How does a nanobody grip a surface where aromatic rings lie among charged and polar side chains? It has to cover the rings without leaving nearby polar groups short of partners. That is the problem posed by this site on a DUF5655 domain-containing protein from Spirochaetia. All structures and effects on binding here are a model's predictions, and none has been measured.

The target: MDIQTFFASFPESYKIYLVVNEVIDALGPSVVQITTSQIRYTASHHFAYLWIPGRYQKGRVAPLVLSIPLPYVDATVEWKEVVEVSPKVFMHHKELWTSSDLDHRLVHILRSSYAQ

The starting nanobody: QVQLVESGGGLVQAGGSLRLSCTASGRTFSKYSMAWFRQAPGKERDRVSAISSDGGSTWYHDSVKGRFTISRDNAKNTVYLQMNSLKPEDTAVYYCAASLSYRYLLDDFVTYWGQGTQVTVSS

Modelled complex:
């Protein structure tokens, strides 16, 4: 699947994605895999995910979610939810209502996940 | 550690019904939200239905809404998918999945997967 198909019915999500993707590209080399459900970024490990909650949830939901796996629970960012998905792997979910929600603290965490 | 075992798949004619079951080992089943995913040949695995740990919230993909019903019995460590009015498009391997998150129960966020059970709907 390509990016245009992934965002075809979600133009607000696409606008935020462009900003997030530029920030992720700036971290360094990564492989991008696009599926029906998500965009997955991989370097030494899968370090970031983007997905569209409007595909899976009713009502007024964020246009985009950034999900970041860490080996610990981060307390510096106000996460929508943090879930242990396997032993010592904590998925941190951040709603992105606008591109400004990708602030310096969130970028720091994203860089930390990338560097693992 | 939790193991998930699906059963109830098979061959059925269009318009027919099947009931899938997924039984979990372990005493912590009631902590997990559960979902059914499916993967048709040449397609990606996609979420079909989900149910919260207490059974209070359910979700259905639009393609199955009104035809499929998810339920759970925490005393038996089992989640069910009742599939009615089956169509050839429903042909897939169906997987049971468990996560501590109901809201964000997507493929890479699943903690435990079952082995899958084949459902084949003939026209």
């Amino acid at each position: 699947m390509d990016i245009q198909t992934f965002f075809a019915s979600f133009p607000e999500s696409y606008k935020i994605y462009l900003v997030v993707n530029e920030v992720i590209d700036a971290l360094g080399p990564s492989v991008v895999q696009i599926t029906t459900s998500q965009i997955r970024y991989t370097a030494s490990h899968h370090f970031a995910y983007l997905w569209i909650p409007g595909r899976y949830q009713k009502g007024r939901v964020a246009p985009l979610v950034l999900s970041i796996p860490l080996p610990y629970v981060d307390a510096t960012v106000e996460w929508k939810e943090v879930v242990e998905v396997s032993p010592k792997v904590f998925m941190h979910h951040k709603e992105l209502w606008t591109s400004s929600d990708l602030d310096h603290r969130l970028v720091h965490i994203l860089r930390s996940s990338y560097a693992q | 550690q939790v193991q998930l075992v699906e059963s109830g798949g098979g061959l059925v004619q269009a318009g027919g019904s099947l009931r899938l079951s997924c039984t979990a080992s372990g005493r912590t089943f009631s902590k997990y939200s559960m979902a059914w995913f499916r993967q048709a040949p040449g397609k990606e695995r996609d979420r079909v239905s989900a149910i919260s740990s207490d059974g209070g919230s359910t979700w259905y993909h639009d393609s199955v809404k009104g035809r499929f019903t998810i339920s759970r019995d925490n005393a038996k460590n089992t989640v069910y998918l009742q599939m009615n009015s089956l169509k050839p498009e429903d042909t897939a391997v169906y997987y049971c999945a468990a996560s501590l998150s109901y809201r964000y129960l997507l493929d890479d966020f699943v903690t435990y997967w079952g082995q899958g059970t084949q459902v084949t709907v003939s026209s």

Numbering runs sequentially along each chain, without an antibody scheme. The binder's CDR3 lies across target strands bearing Y49, W51 and H93, while CDR2 meets the target's Y56. Each step edits the best binder so far, the incumbent, and is judged against it.

We begin with S99W, at a CDR3 serine with no lasting target contact. It is predicted to impair binding severely. The model cannot place this variant reliably, perhaps because the loop has no room for an indole.

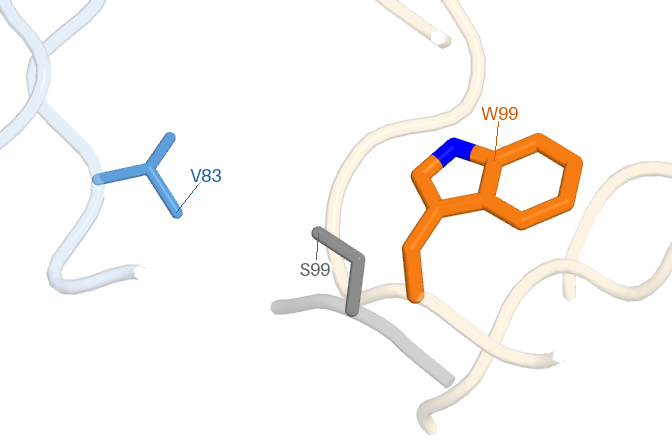
S99W near target V83, with the old side chain gray, the new one orange and target residues blue, as in all close-ups. Throughout, dashed lines are the polar contacts of just the one model drawn; some don't hold up in repeat predictions, and the text doesn't count them.

W59F changes a CDR2 tryptophan that leans on target Y56 and hydrogen-bonds to its backbone. The calculation disfavors it. Phenylalanine keeps the ring contact but has no NH to donate, a loss that a new bond from binder Y104 to target E95 apparently cannot repay.

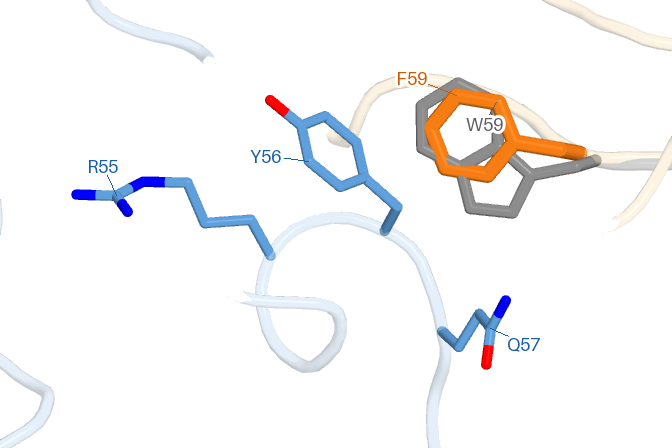
W59F beside target R55, Y56 and Q57.

D108N alters a CDR3 aspartate that touches target Q38 and Y49, hydrogen-bonds to Q38 and forms a salt bridge with R40. The predicted effect is positive, and the edit is kept. Asparagine gives up the salt bridge but retains the rest, while binder L106 and F109 now reach Q38 too. A neutral amide may be easier to bury here than a carboxylate.

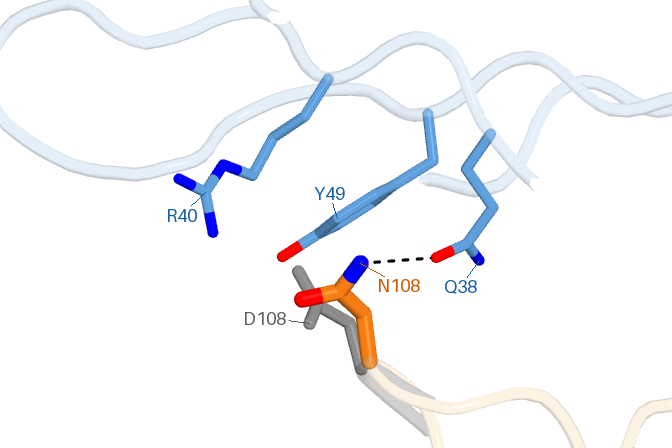
D108N with target Q38, R40 and Y49.

R103K/Y104F edits two CDR3 neighbors. The arginine's backbone bonds to target Q57 and its side chain lies against the like-charged K80; the tyrosine covers target W51, V65, K80, E81 and H93. The pair is strongly disfavored by the calculation. Lysine gains a salt bridge to target E95, but phenylalanine misses V65, and binder F109 and T111 each lose a contact. This step cannot apportion the blame.

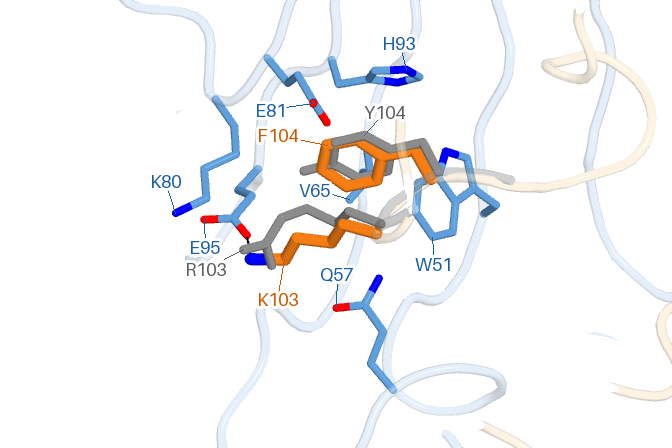
R103K/Y104F among target W51, Q57, V65, K80, E81, H93 and E95.

T58D puts an acid on a CDR2 position with no persistent target contact. It is predicted to improve binding and joins the incumbent. The aspartate meets the target's K58 through a salt bridge and a backbone hydrogen bond, and binder framework residues D46 and R47 engage target Y56. Pairing opposite charges plausibly secures this edge of the interface.

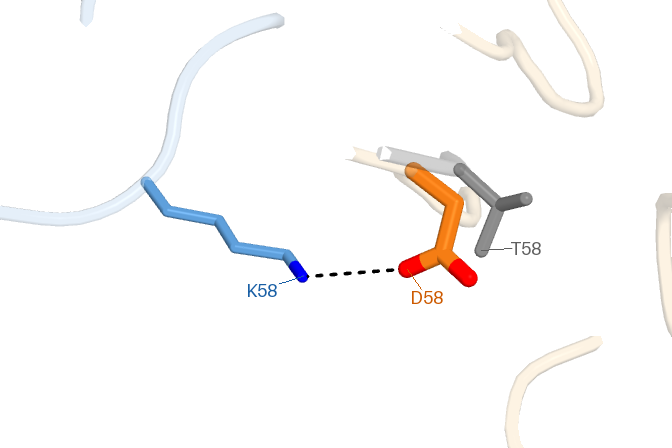
T58D on the binder, next to the target's K58.

Now R103K comes alone, replacing the arginine beside target Q57 and K80. Its predicted effect is negative. Lysine keeps the backbone bond and rests against Q57, but is still near K80's positive charge and no longer lies along that side chain. Arginine's longer reach and flat tip may fit better.

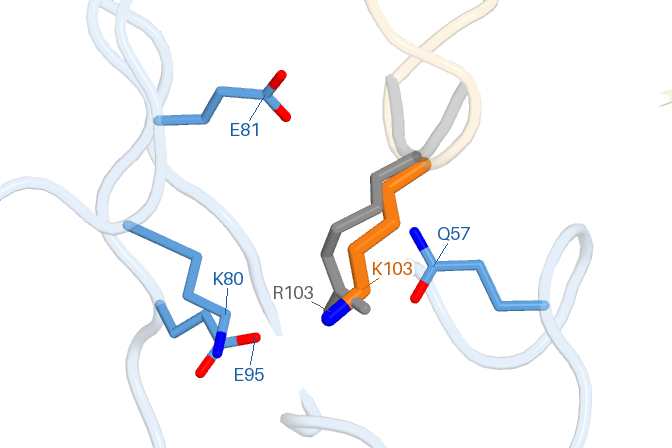
R103K with target Q57, K80, E81 and E95.

T111G removes a CDR3 side chain that sits against target V85 and hydrogen-bonds to its backbone. The edit is predicted to impair binding. Glycine only grazes V85, and bonds from binder D46 to target Y56 and from binder N108 to target Q38 also go. Threonine likely pins this end of the loop.

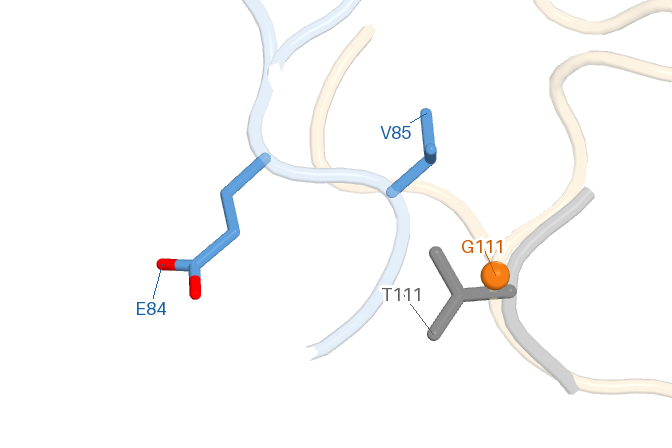
T111G beside target E84 and V85.

Y104T shrinks the tyrosine that spans target W51, V65, K80, E81 and H93. Predicted binding is essentially unchanged, so the incumbent stays. Threonine touches only W51 and H93, and binder D46 and W59 each lose a contact. The large ring's extra reach seems to be worth little.

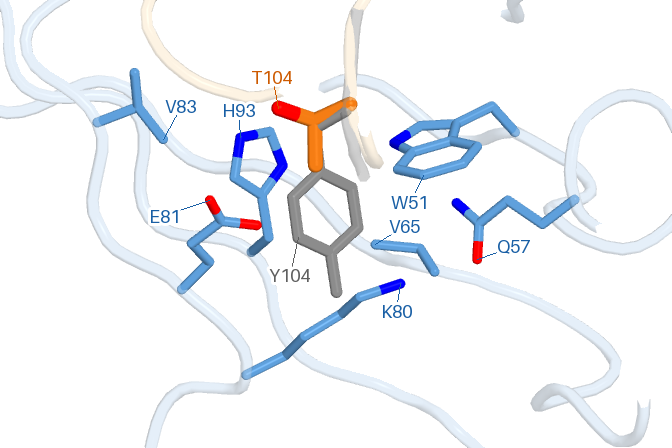
Y104T among target W51, Q57, V65, K80, E81, V83 and H93.

N108L replaces the asparagine that touches target Y49 and bonds to Q38 through both side chain and backbone. The predicted effect is strongly negative. The binder shifts: leucine reaches target W51, M91 and H93, while binder D46, R47 and D58 lose hydrogen bonds. Leucine cannot bond through its side chain, and probably seeks greasier company at the expense of the original fit.

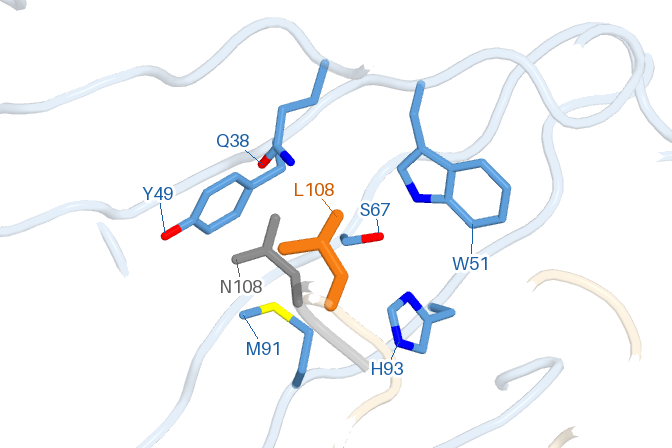
N108L with target Q38, Y49, W51, M91 and H93, the old binder laid onto the new pose.

N108Q lengthens that same partner of target Q38 and Y49 by one carbon. It is disfavored by the calculation. Glutamine touches both residues but makes neither bond to Q38, and binder D46, W59 and L106 lose contacts. The amide's exact position appears to matter.

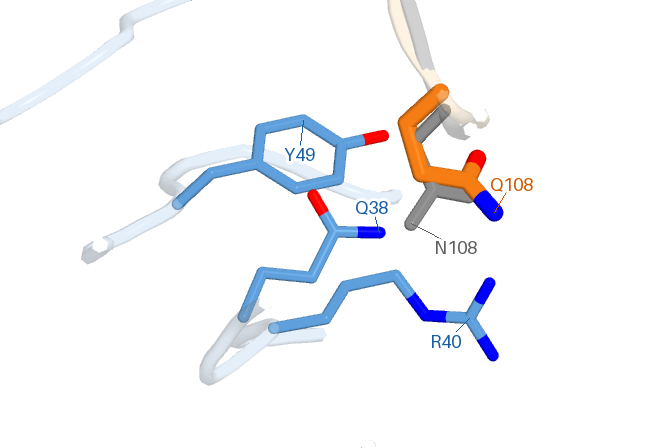
N108Q with target Q38, R40 and Y49.

D107S/N108L changes an aspartate that just brushes target S37 and Q38, along with the asparagine bonded to Q38. Predicted binding suffers badly, and no dependable pose emerges. N108L alone was already very costly, so little can be said about the serine.

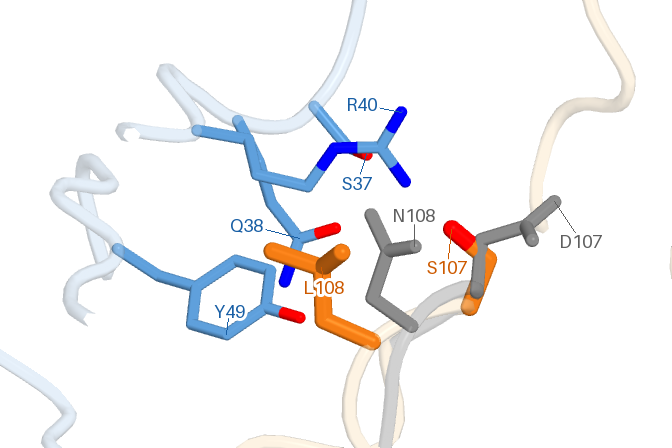
D107S/N108L laid onto the earlier design's pose, near target S37, Q38, R40 and Y49.

F109I edits the CDR3 phenylalanine nestled among target Q38, Y49, W51, S67, M91 and H93. The calculation disfavors it heavily and cannot settle on a placement. Isoleucine is hydrophobic too, but its branched shape is presumably a poor substitute for a flat ring.

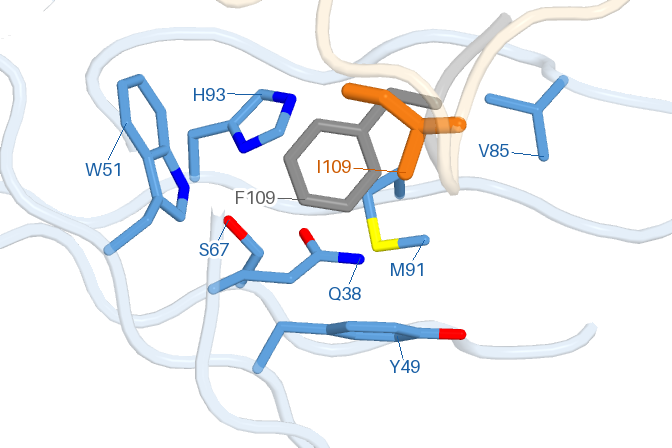
F109I among target Q38, Y49, W51, S67, M91 and H93.

Y104S/L106I changes the tyrosine over target W51 and H93, together with a leucine touching target Q38, W51 and Y56. The pair is favored by the calculation and carried forward. Serine contacts W51 and hydrogen-bonds to H93, and isoleucine keeps leucine's partners. Binder R103 and D107 gain bonds to target Q57 and S37, respectively, though binder D46 loses its bond to Y56. The loop may seat more snugly, but neither edit can be credited alone.

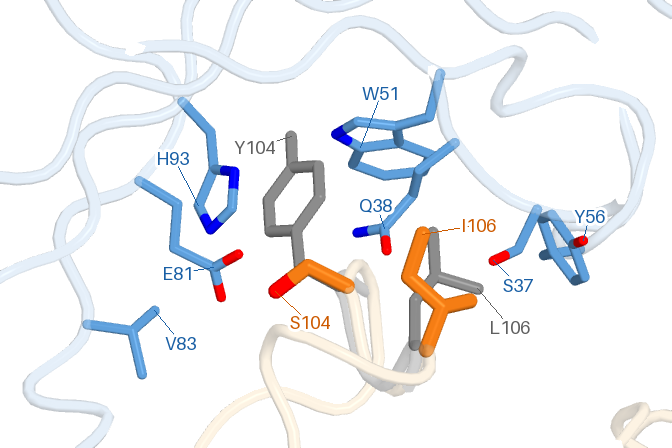
Y104S/L106I with target S37, Q38, W51, Y56 and H93.

S101A strips the hydroxyl from a CDR3 serine that bonds to target E81 and touches V83. This is predicted to impair binding. Alanine keeps only V83, and the recently gained bonds of binder R103 and D107 vanish, suggesting that the hydroxyl helps position the loop.

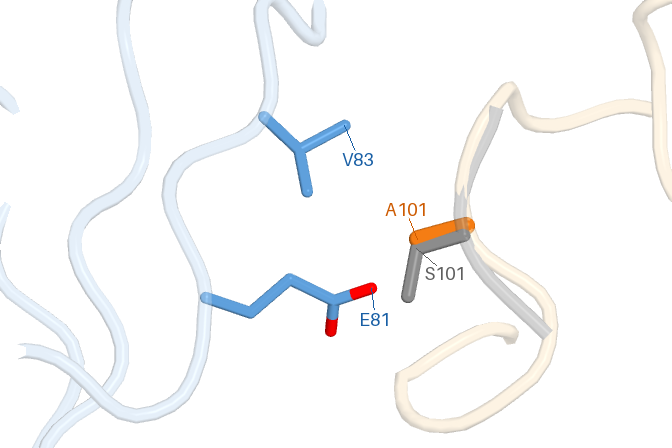
S101A beside target E81 and V83.

F109Y adds a hydroxyl to the ring enclosed by target Y49, W51, M91 and H93. The predicted effect is sharply negative, and the binder's placement becomes uncertain. Taken with F109I, this suggests a pocket fitted to phenylalanine, with little tolerance for a polar tip.

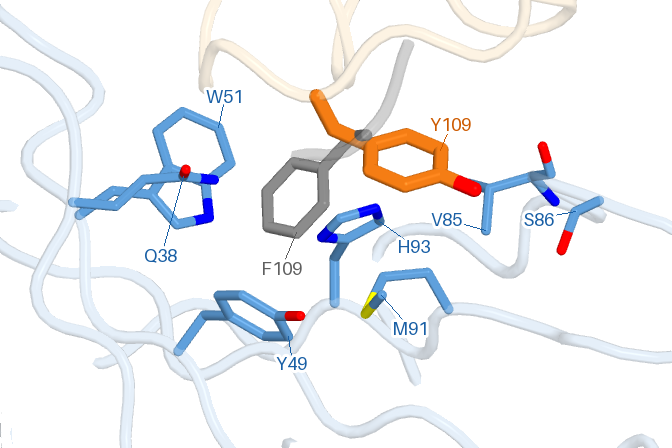
F109Y laid onto the earlier design's pose, among target Q38, Y49, W51, M91 and H93.

I106W/N108F enlarges two residues that both touch target Q38, the first also meeting W51 and Y56, the second Y49. The pair is predicted to impair binding greatly, leaving no trustworthy pose. Crowding and removal of the amide are both plausible causes.

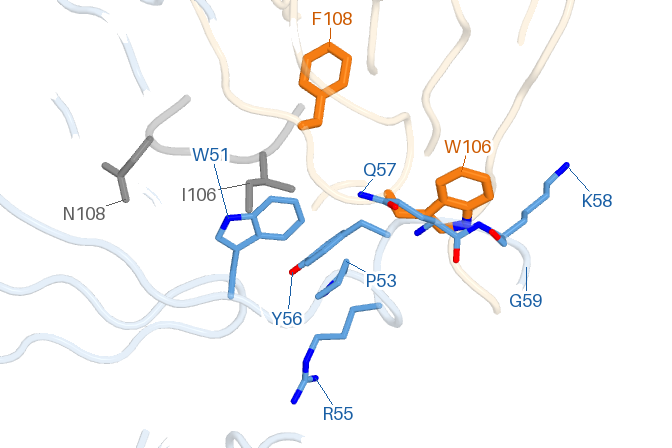
I106W/N108F laid onto the earlier design's pose, near target W51, P53, Y56 and Q57.

S104Y/N108D restores two starting residues, replacing the serine bonded to target H93 and the asparagine bonded to target Q38. The calculation disfavors the reversal. Tyrosine spreads onto target V65 and E81, and aspartate regains the R40 salt bridge and bonds to Y49. Yet the H93 bond goes, binder R103 loses its side-chain links to target Q57 and E95, and binder I106 leaves Q38. Those losses seem to outweigh the gains.

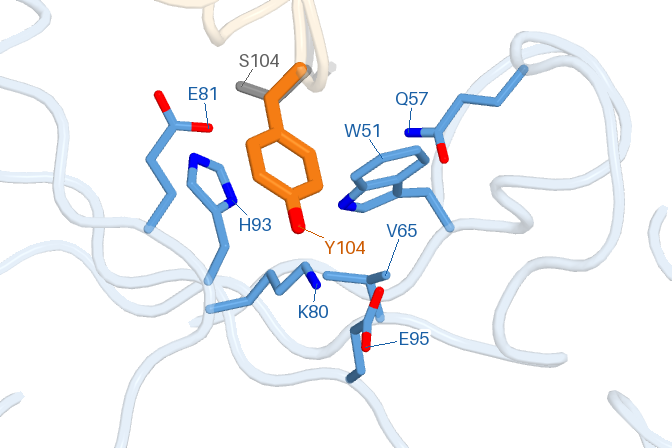
The S104Y half of the pair, with target W51, V65, E81 and H93.

D58E/W59I alters the CDR2 aspartate paired with the target's K58 and the tryptophan resting on target Y56 and Q57. The predicted effect is large and negative, with no reliable pose to inspect. W59F was also disfavored, so losing the indole is a suspect, though the longer acid may contribute.

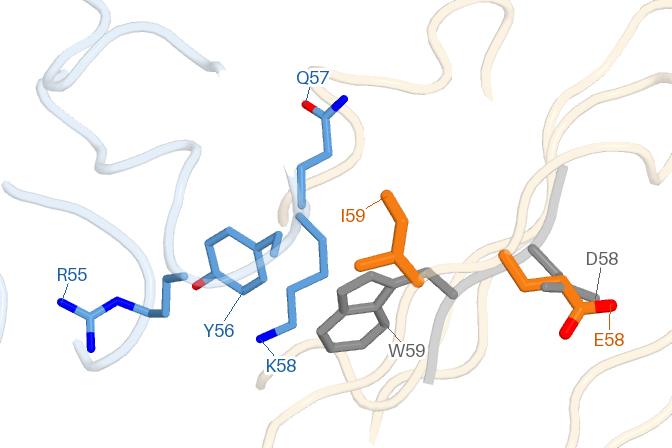
D58E/W59I beside target R55, Y56, Q57 and K58.

The best design overall carries T58D/Y104S/L106I/D108N. It has a confidently modelled interface and is predicted to bind far better than the start.

Its sequence: QVQLVESGGGLVQAGGSLRLSCTASGRTFSKYSMAWFRQAPGKERDRVSAISSDGGSDWYHDSVKGRFTISRDNAKNTVYLQMNSLKPEDTAVYYCAASLSYRSLIDNFVTYWGQGTQVTVSS

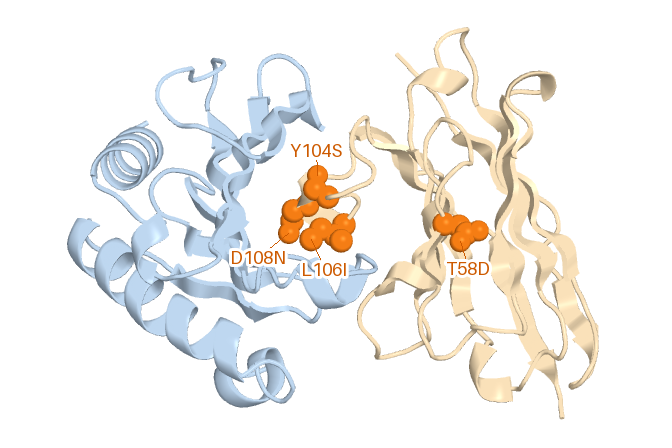
The final complex, target pale blue and binder pale orange, with side chains that differ from the start as orange spheres.

The predictions favor a compact hydrophobic center: phenylalanine at binder position 109, among target Y49, W51, M91 and H93, and an aliphatic residue at 106 against W51 and Y56. Around it they favor short polar side chains on the binder: asparagine at 108 for target Q38, serine at 101 for E81, and threonine at 111 for the backbone of V85. Position 104 needs no ring, and serine there is favored in company with I106.

At the edges, the calculation prefers binder R103 by target Q57 and E95, binder D58 opposite the target's K58, and binder W59 on target Y56. Framework E44 and R47 also make modelled contacts, but were never edited. The predictions argue against bulk at 99, reshaping the ring at 109, a longer or greasier residue at 108, and removing the hydroxyls at 101 and 111. A salt bridge is no guarantee either: binder position 108 is favored without one.